Researcher: The target is a dual specificity protein phosphatase from Prosthecobacter sp., possibly just one domain of it: MTFITDTIAIGNCHDAEDLAVQEQAGIRSILCLNGLLSRFTAADCGVEALTSYHFRDGSGNDPRLFERAVSLVGKYSQQHPKLLVHCHAGKSRSVMVVASHLVRQHGWDLPQALEFIRARRPEIMAPQLLLAVWDVNNEGKIA

The starting binder is a nanobody: QVQLQESGGGLVQAGGSLRLSCAASGNTSDIYVMGWYRQAPGKEREFVAAILRNGRTGYADSVKGRFTISRDNAKNTVYLQMNSLKPEDTAVYYCASDNNQYWGQGTQVTVSS

Predicted complex (target, then binder):
Amino acid sequence: MTFITDTIAIGNCHDAEDLAVQEQAGIRSILCLNGLLSRFTAADCGVEALTSYHFRDGSGNDPRLFERAVSLVGKYSQQHPKLLVHCHAGKSRSVMVVASHLVRQHGWDLPQALEFIRARRPEIMAPQLLLAVWDVNNEGKIA
Amino acid sequence: QVQLQESGGGLVQAGGSLRLSCAASGNTSDIYVMGWYRQAPGKEREFVAAILRNGRTGYADSVKGRFTISRDNAKNTVYLQMNSLKPEDTAVYYCASDNNQYWGQGTQVTVSS
Repeated sequence: MTFITDTIAIGNCHDAEDLAVQEQAGIRSILCLNGLLSRFTAADCGVEALTSYHFRDGSGNDPRLFERAVSLVGKYSQQHPKLLVHCHAGKSRSVMVVASHLVRQHGWDLPQALEFIRARRPEIMAPQLLLAVWDVNNEGKIA
Repeated sequence: QVQLQESGGGLVQAGGSLRLSCAASGNTSDIYVMGWYRQAPGKEREFVAAILRNGRTGYADSVKGRFTISRDNAKNTVYLQMNSLKPEDTAVYYCASDNNQYWGQGTQVTVSS
């Protein structure tokens, strides 16, 4: 589990189930992107807020669903800090959603947001490969 | 590859109890969630209960307070304790894992009035 900002962490499925690590890190909200937590409430997971979506790894996601996920990064990191954004490996889906949030928050382009994340979490999928396999533009949106 | 095998289904009178088991075998190290679904004749398959590897549980509203899901990680087995059974609980019960990627063959539960 890696903090990208003071309030936003990226993690994998192990981080999503590790309550001791989450408590120690101060996780109060979870955005799940691989559907793992779709049958559980925030209370079941011991957090204040929880949303679970099931994204494809790469292109072909519903643009409205992607937009909602990006908006939730801003909402949960502000209202329920600290936020864990996770997928299966924490290398692609969570990276693209958090990167898209950073694009909007800082006015960066997408490659700049991806390099910011890579500097903190070097195990992510290479930014050049993420840009090639995802259909997300420089405004952090699926057209 | 993961294989799921249900057992414990049968015929029971309304108000009775039944315990289902689901044994997982194969490459189980990446299984984080296991759960139960059910399908009555002529209806869509519906969620019943789920359990995370860390022991946290979630339930459909129709079974809360009557059904209890549990797991034994050493045996790779998940259980569904079904109490206060109603005729409406009559269905084939399926074990599933990891966003419904793996399914068991199902076990019949019949609740007579």

Where do they meet?

Modeller: The site spans helices and loops. The target offers a hydrophobic patch of Leu36, Leu37 and Phe40, along with Leu19, Arg39 and the acidic Glu17, Asp18 and Asp44. The nanobody engages it with all three CDR loops, while its framework residues Tyr37 and Phe47 lie against target Arg39. Numbering is sequential along each chain, with no antibody scheme. The structures and binding effects, however plausible, are computed rather than measured.

Researcher: Binder Arg56, in CDR2, rests against target Leu19 and hydrogen-bonds to the backbone of Asp44. Does Arg56 to Asn make the association less stable?

Modeller: Yes, it is predicted to become less stable. No reliable pose emerges, but Asn is shorter and uncharged, so it may fail to span the same gap. Arg56 stays.

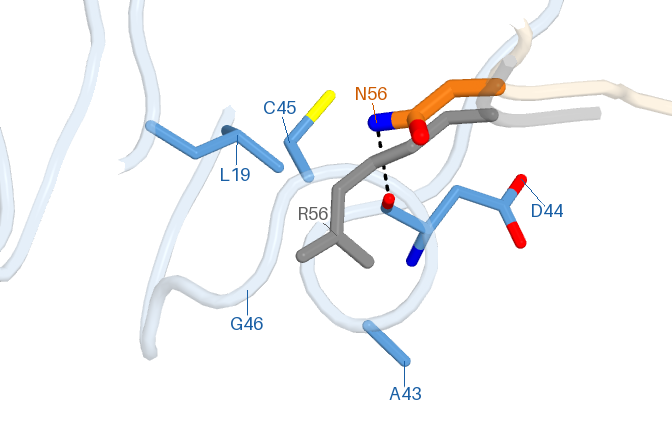
Binder Arg56 to Asn near target Leu19, Asp44 and Cys45, with the old side chain gray, the new one orange and target residues blue. Only one of the repeated predictions is pictured each time, with dashes for its possible hydrogen bonds; the text follows the consensus of the predictions, so the two can differ.

Researcher: The next trial pairs binder Tyr32 to Asp with Thr57 to Ile. Tyr32, in CDR1, contacts target Cys13, Glu17 and Leu36, while Thr57, in CDR2, grazes Phe40 and Asp44. Does the nanobody bind more or less avidly?

Modeller: Less avidly, the prediction suggests, so neither is kept. The pose is uncertain. Asp would lose the ring's packing and might repel target Glu17, but the two effects can't be separated.

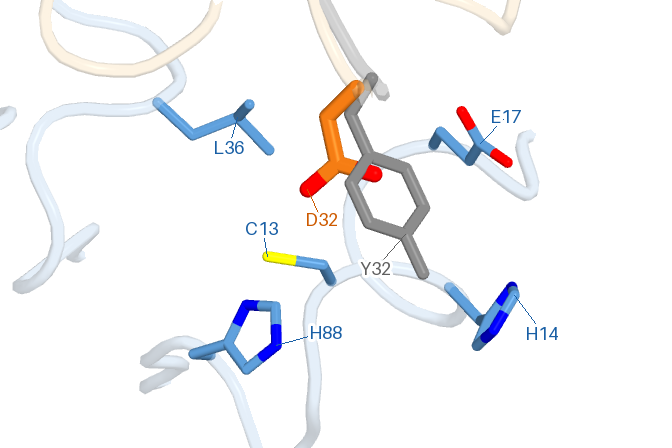
Binder Tyr32 to Asp, overlaid on the earlier design's pose, near target Cys13, Glu17 and Leu36.

Researcher: Would Arg56 to Asp, at the binder's contact with target Leu19 and Asp44, be a step backward?

Modeller: Yes, predicted binding worsens, and the starting design stands. The variant can't be placed with confidence, though a short acid plausibly fits poorly beside target Asp44 and cannot donate arginine's hydrogen bond.

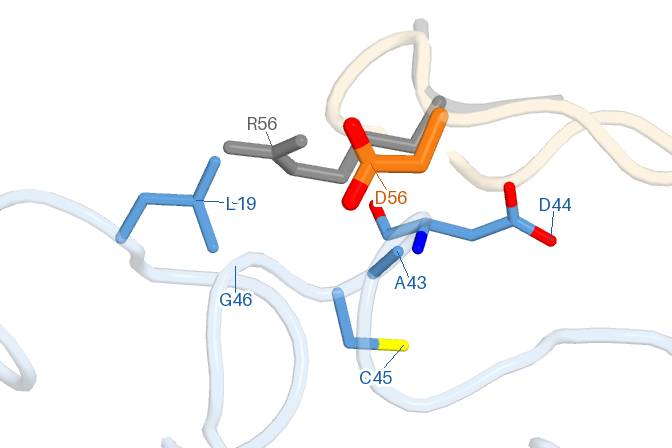
Binder Arg56 to Asp, overlaid on the earlier design's pose, near target Leu19 and Asp44.

Researcher: At that same contact, is the Arg56 to Lys variant going to bind the target worse?

Modeller: Yes, worse in the prediction, again without a trustworthy pose. Positive charge alone seems insufficient. The binder keeps Arg56, whose flat guanidinium group may offer reach and hydrogen-bonding geometry that Lys lacks.

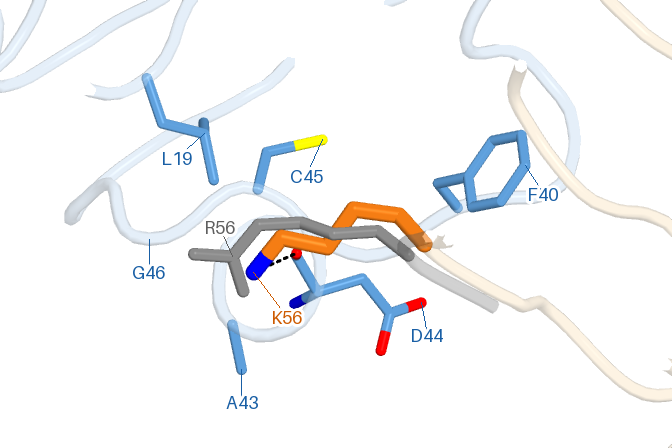
Binder Arg56 to Lys near target Leu19, Phe40 and Asp44.

Researcher: Binder Tyr32 lies against target Cys13, Glu17 and Leu36. Should I prioritize Tyr32 to Arg when choosing which binders to make?

Modeller: Yes, prioritize it; predicted binding rises, making this the best design so far. Arg32 keeps those contacts and forms a salt bridge with target Glu17, while binder Arg53 loses its own bridge to that residue. Arginine probably suits the spot by combining a long packing surface with a complementary charge.

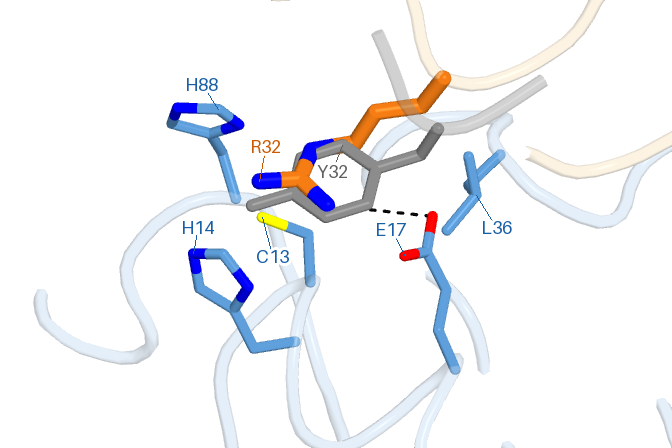
Binder Tyr32 to Arg near target Cys13, Glu17 and Leu36.

Researcher: Now take binder Arg32 to Lys with Asn99 to Asp. Arg32 holds that salt bridge, and Asn99, in CDR3, touches target Gly35 and His54 and hydrogen-bonds to the backbone of Asn34. Does the pair make the association less stable?

Modeller: Yes, far less stable as modelled, so both are dropped. There is no dependable pose. Lys may fit less well, and the Asp side chain cannot donate a hydrogen bond as Asn does, but this trial doesn't apportion the loss.

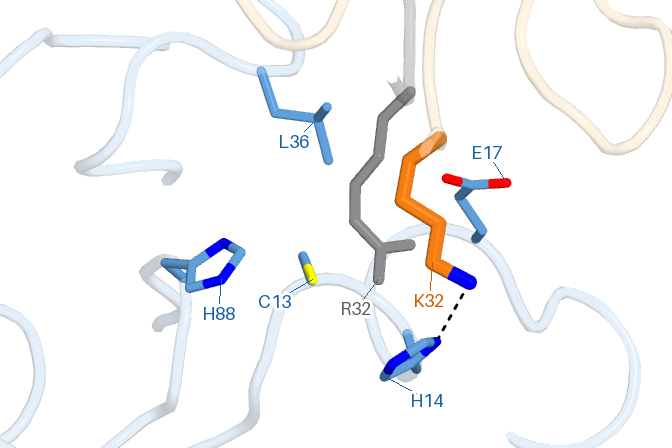
Binder Arg32 to Lys near target Cys13, Glu17 and Leu36.

Researcher: Binder Ala50, in CDR2, now sits against target Phe40. After Ala50 to Val, is binding more or less avid?

Modeller: Less avid, by the prediction. Val touches both Arg39 and Phe40 of the target, but binder Leu52 loses contact with target Leu37. The branched side chain may disturb the neighbouring packing, and Ala50 stays.

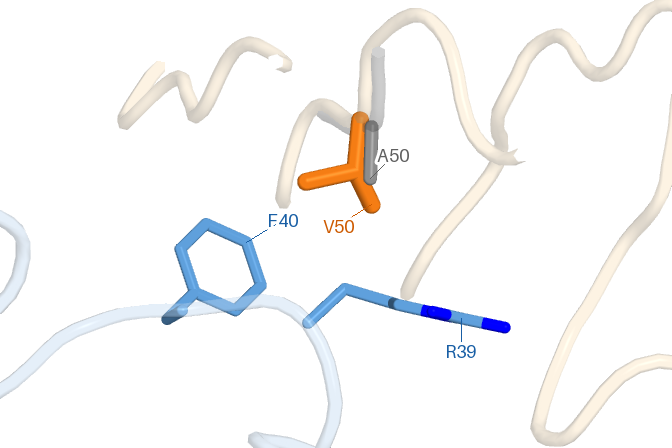
Binder Ala50 to Val near target Arg39 and Phe40.

Researcher: Binder Arg32 pairs with the side chain of target Glu17, and binder Asn54, in CDR2, hydrogen-bonds to its backbone. Would Arg32 to His with Asn54 to Ser be a step backward?

Modeller: No, in predicted binding it is more like standing still, so the best design so far is unchanged. His32 contacts target Cys13 and His14 and hydrogen-bonds to Glu17, without the salt bridge or the Leu36 contact. Ser54 preserves the backbone bond, and binder Arg53 gains a backbone hydrogen bond with Glu17. Gains and losses may cancel.

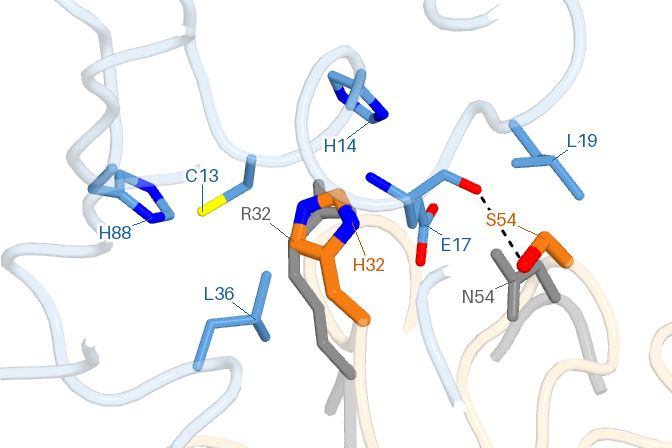
Binder Arg32 to His and Asn54 to Ser near target Cys13, His14, Glu17 and Leu19.

Researcher: Binder Leu52, in CDR2, nestles against target Leu36, Leu37 and Phe40. Is the Leu52 to Met variant going to bind worse?

Modeller: No, it is predicted to bind better, and Met52 is carried forward. It covers the same patch and also reaches target Glu17, with which binder Arg53 regains its salt bridge. A longer, more flexible hydrophobic chain probably follows this surface more closely.

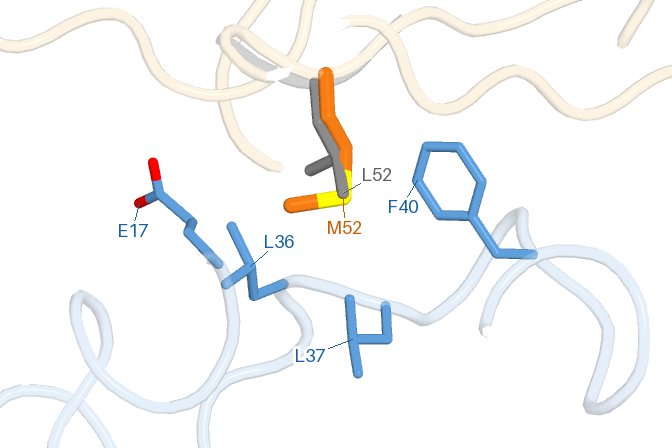
Binder Leu52 to Met near target Glu17, Leu36, Leu37 and Phe40.

Researcher: Binder Thr57 only brushes target Phe40 and Asp44. Should I prioritize Thr57 to Asp?

Modeller: No, deprioritize it; computed binding falls. Asp makes the same marginal contacts, so they don't explain the result. Repulsion from target Asp44 is one possibility.

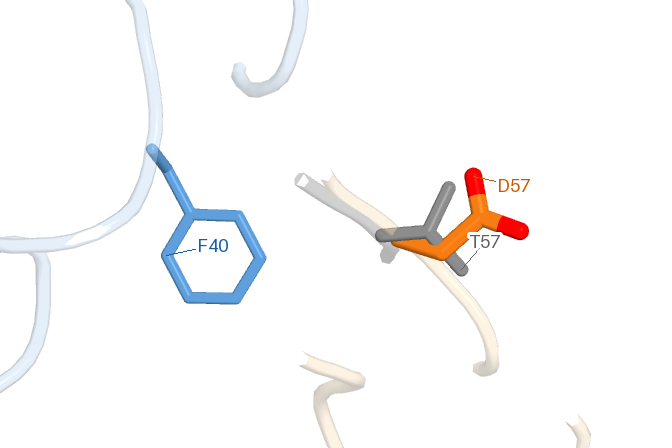
Binder Thr57 to Asp near target Phe40.

Researcher: Binder Asn54 still hydrogen-bonds to the backbone of target Glu17. Does Asn54 to Arg make the association less stable?

Modeller: Yes, the modelled association is less stable, and the mutation is set aside. Arg lies against target Glu17 and Asp18 and forms a salt bridge with Asp18, but the backbone bond is gone. The new charge pair may not repay that loss and the cost of ordering a long side chain.

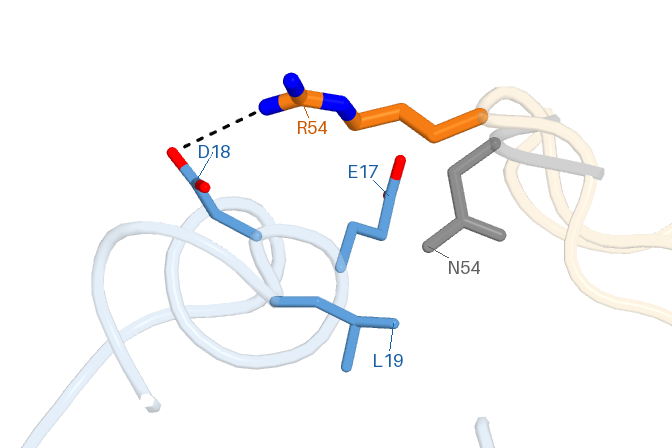
Binder Asn54 to Arg near target Glu17, Asp18 and Leu19.

Researcher: Another trial combines binder Asn54 to Asp, at that same backbone contact, with Asp98 to Tyr. Asp98, in CDR3, has no consistent contact with the target. Does this variant bind more or less avidly?

Modeller: Far more avidly, the prediction suggests, and both mutations join the best design so far. Asp54 touches target Glu17 and hydrogen-bonds to the backbone of Leu19, while Tyr98 settles onto target Gly35 and Leu36. Binder Arg32 gains a hydrogen bond to target His14. Binder Arg53 trades its salt bridge with target Glu17 for packing and a backbone hydrogen bond, and binder Asn99 loses its bond to target Asn34. The ring may extend the hydrophobic contact, and Asp may suit a backbone amide, but neither can be credited alone.

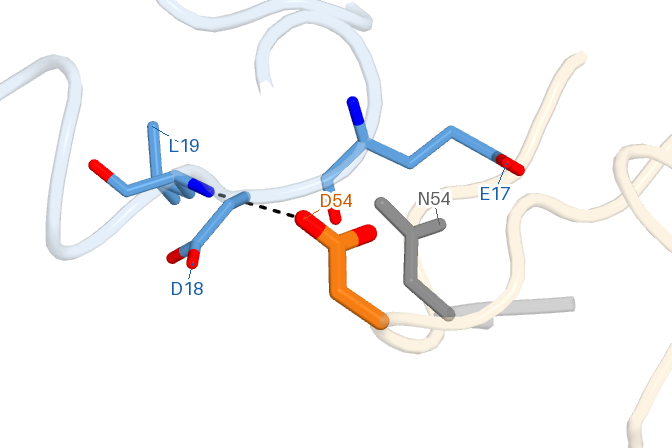
Binder Asn54 to Asp near target Glu17, Asp18 and Leu19.

Researcher: Binder Arg32 now contacts target Cys13, His14, Glu17 and Leu36. Would Arg32 to Lys, on its own, be a step backward?

Modeller: Yes, predicted binding worsens greatly, so Arg32 remains. Lys touches only target Cys13, and binder Tyr98 loses contact with target Gly35. Since the charge is unchanged, arginine's shape and hydrogen bonding probably matter here.

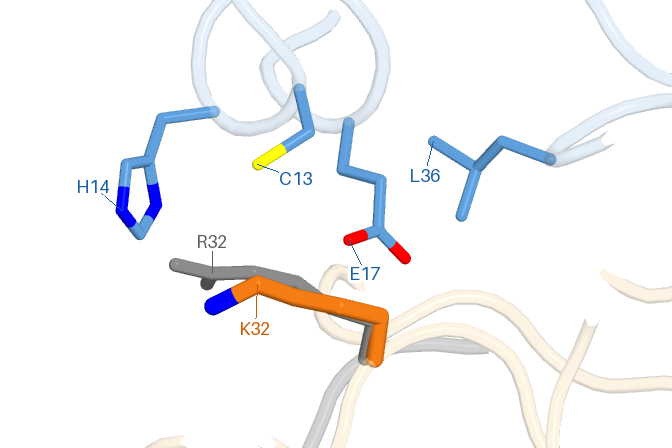
Binder Arg32 to Lys near target Cys13, His14, Glu17 and Leu36.

Researcher: Binder Gly58, in CDR2, skims target Arg39, Phe40 and Asp44. Is the Gly58 to Ala variant going to bind worse?

Modeller: Yes, it is expected to bind worse, and Gly58 is retained. Ala rests against target Phe40, which doesn't explain a loss. The methyl group might crowd the interface or restrict the binder's backbone.

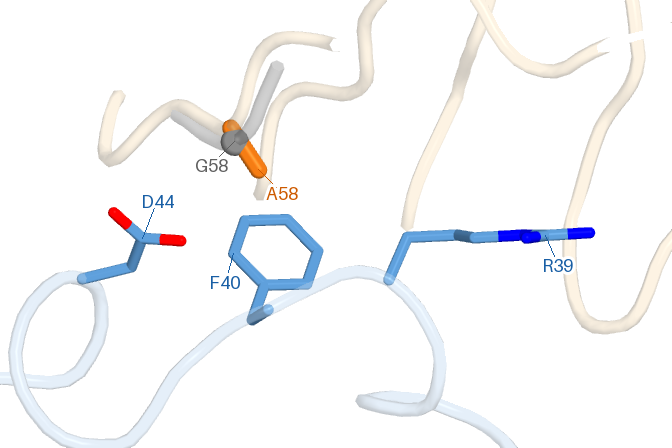
Binder Gly58 to Ala near target Arg39, Phe40 and Asp44.

Researcher: Binder Met52 currently lies against target Glu17, Leu37 and Phe40. Should I prioritize Met52 to Ser?

Modeller: No, deprioritize it; predicted binding falls sharply. No convincing pose emerges, but a small polar side chain would likely leave the hydrophobic patch poorly covered.

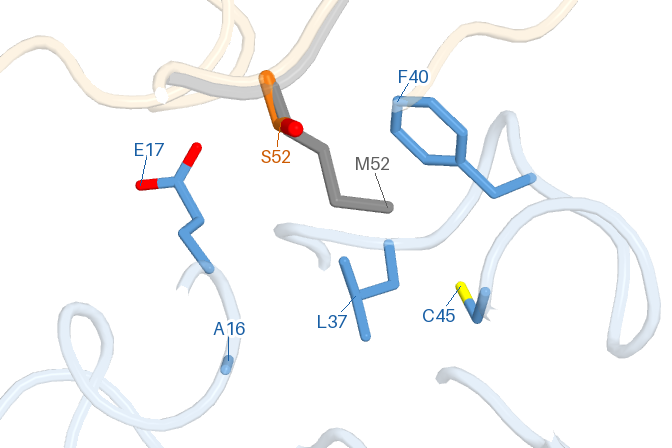
Binder Met52 to Ser, overlaid on the earlier design's pose, near target Glu17, Leu37 and Phe40.

Researcher: Binder Arg56 now hydrogen-bonds to the backbones of target Ala16 and Cys45 and leans on Leu19. Does Arg56 to Glu make the association less stable?

Modeller: Yes, far less stable in the prediction, so it isn't kept. The pose is unresolved. Glu cannot donate hydrogen bonds to backbone carbonyls, and its charge is probably unwelcome near the target's acids.

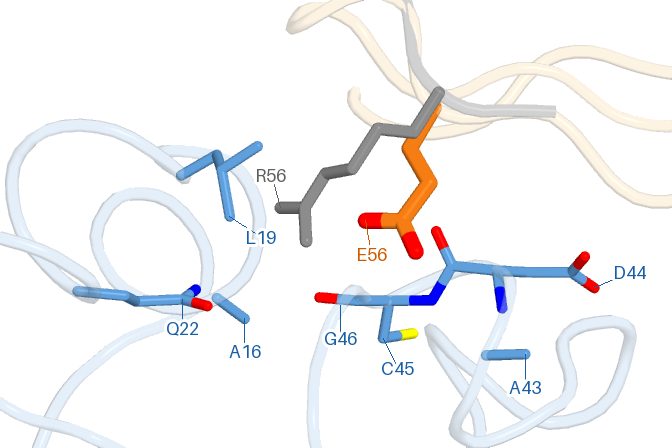
Binder Arg56 to Glu, overlaid on the earlier design's pose, near target Ala16, Leu19, Asp44 and Cys45.

Researcher: Which design is best overall?

Modeller: The one carrying Tyr32 to Arg, Leu52 to Met, Asn54 to Asp and Asp98 to Tyr. It has a confidently modelled interface and is predicted to bind far better than the start: QVQLQESGGGLVQAGGSLRLSCAASGNTSDIRVMGWYRQAPGKEREFVAAIMRDGRTGYADSVKGRFTISRDNAKNTVYLQMNSLKPEDTAVYYCASYNNQYWGQGTQVTVSS

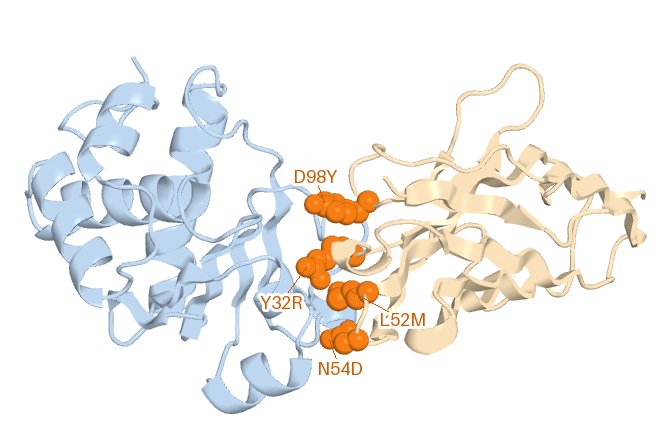
The final complex, with the target pale blue, the binder pale orange and side chains that differ from the start as orange spheres.

Researcher: What does this target want from a binder?

Modeller: The predictions favor arginine at binder position 32, against target Cys13, His14, Glu17 and Leu36, and at 56, bonding to the target's backbone beside Leu19. Lys replaces neither, although His32 together with Ser54 holds level in an earlier design.

They also favor hydrophobic cover for the target's Leu36, Leu37 and Phe40, supplied by binder Met52, Val33 and a small Ala50, with binder Tyr37 and Phe47 against target Arg39. Binder Asp54 and Tyr98 are favored as a pair, placing a short hydrogen-bond acceptor at the backbone of target Leu19 and a ring over Gly35 and Leu36.

On the binder, the predictions argue against acids at 56 or 57, Asn at 56, Ser at 52, Arg at 54 and added bulk at 50 or 58. A new contact or salt bridge is not enough to improve predicted binding, so weigh each against what it displaces.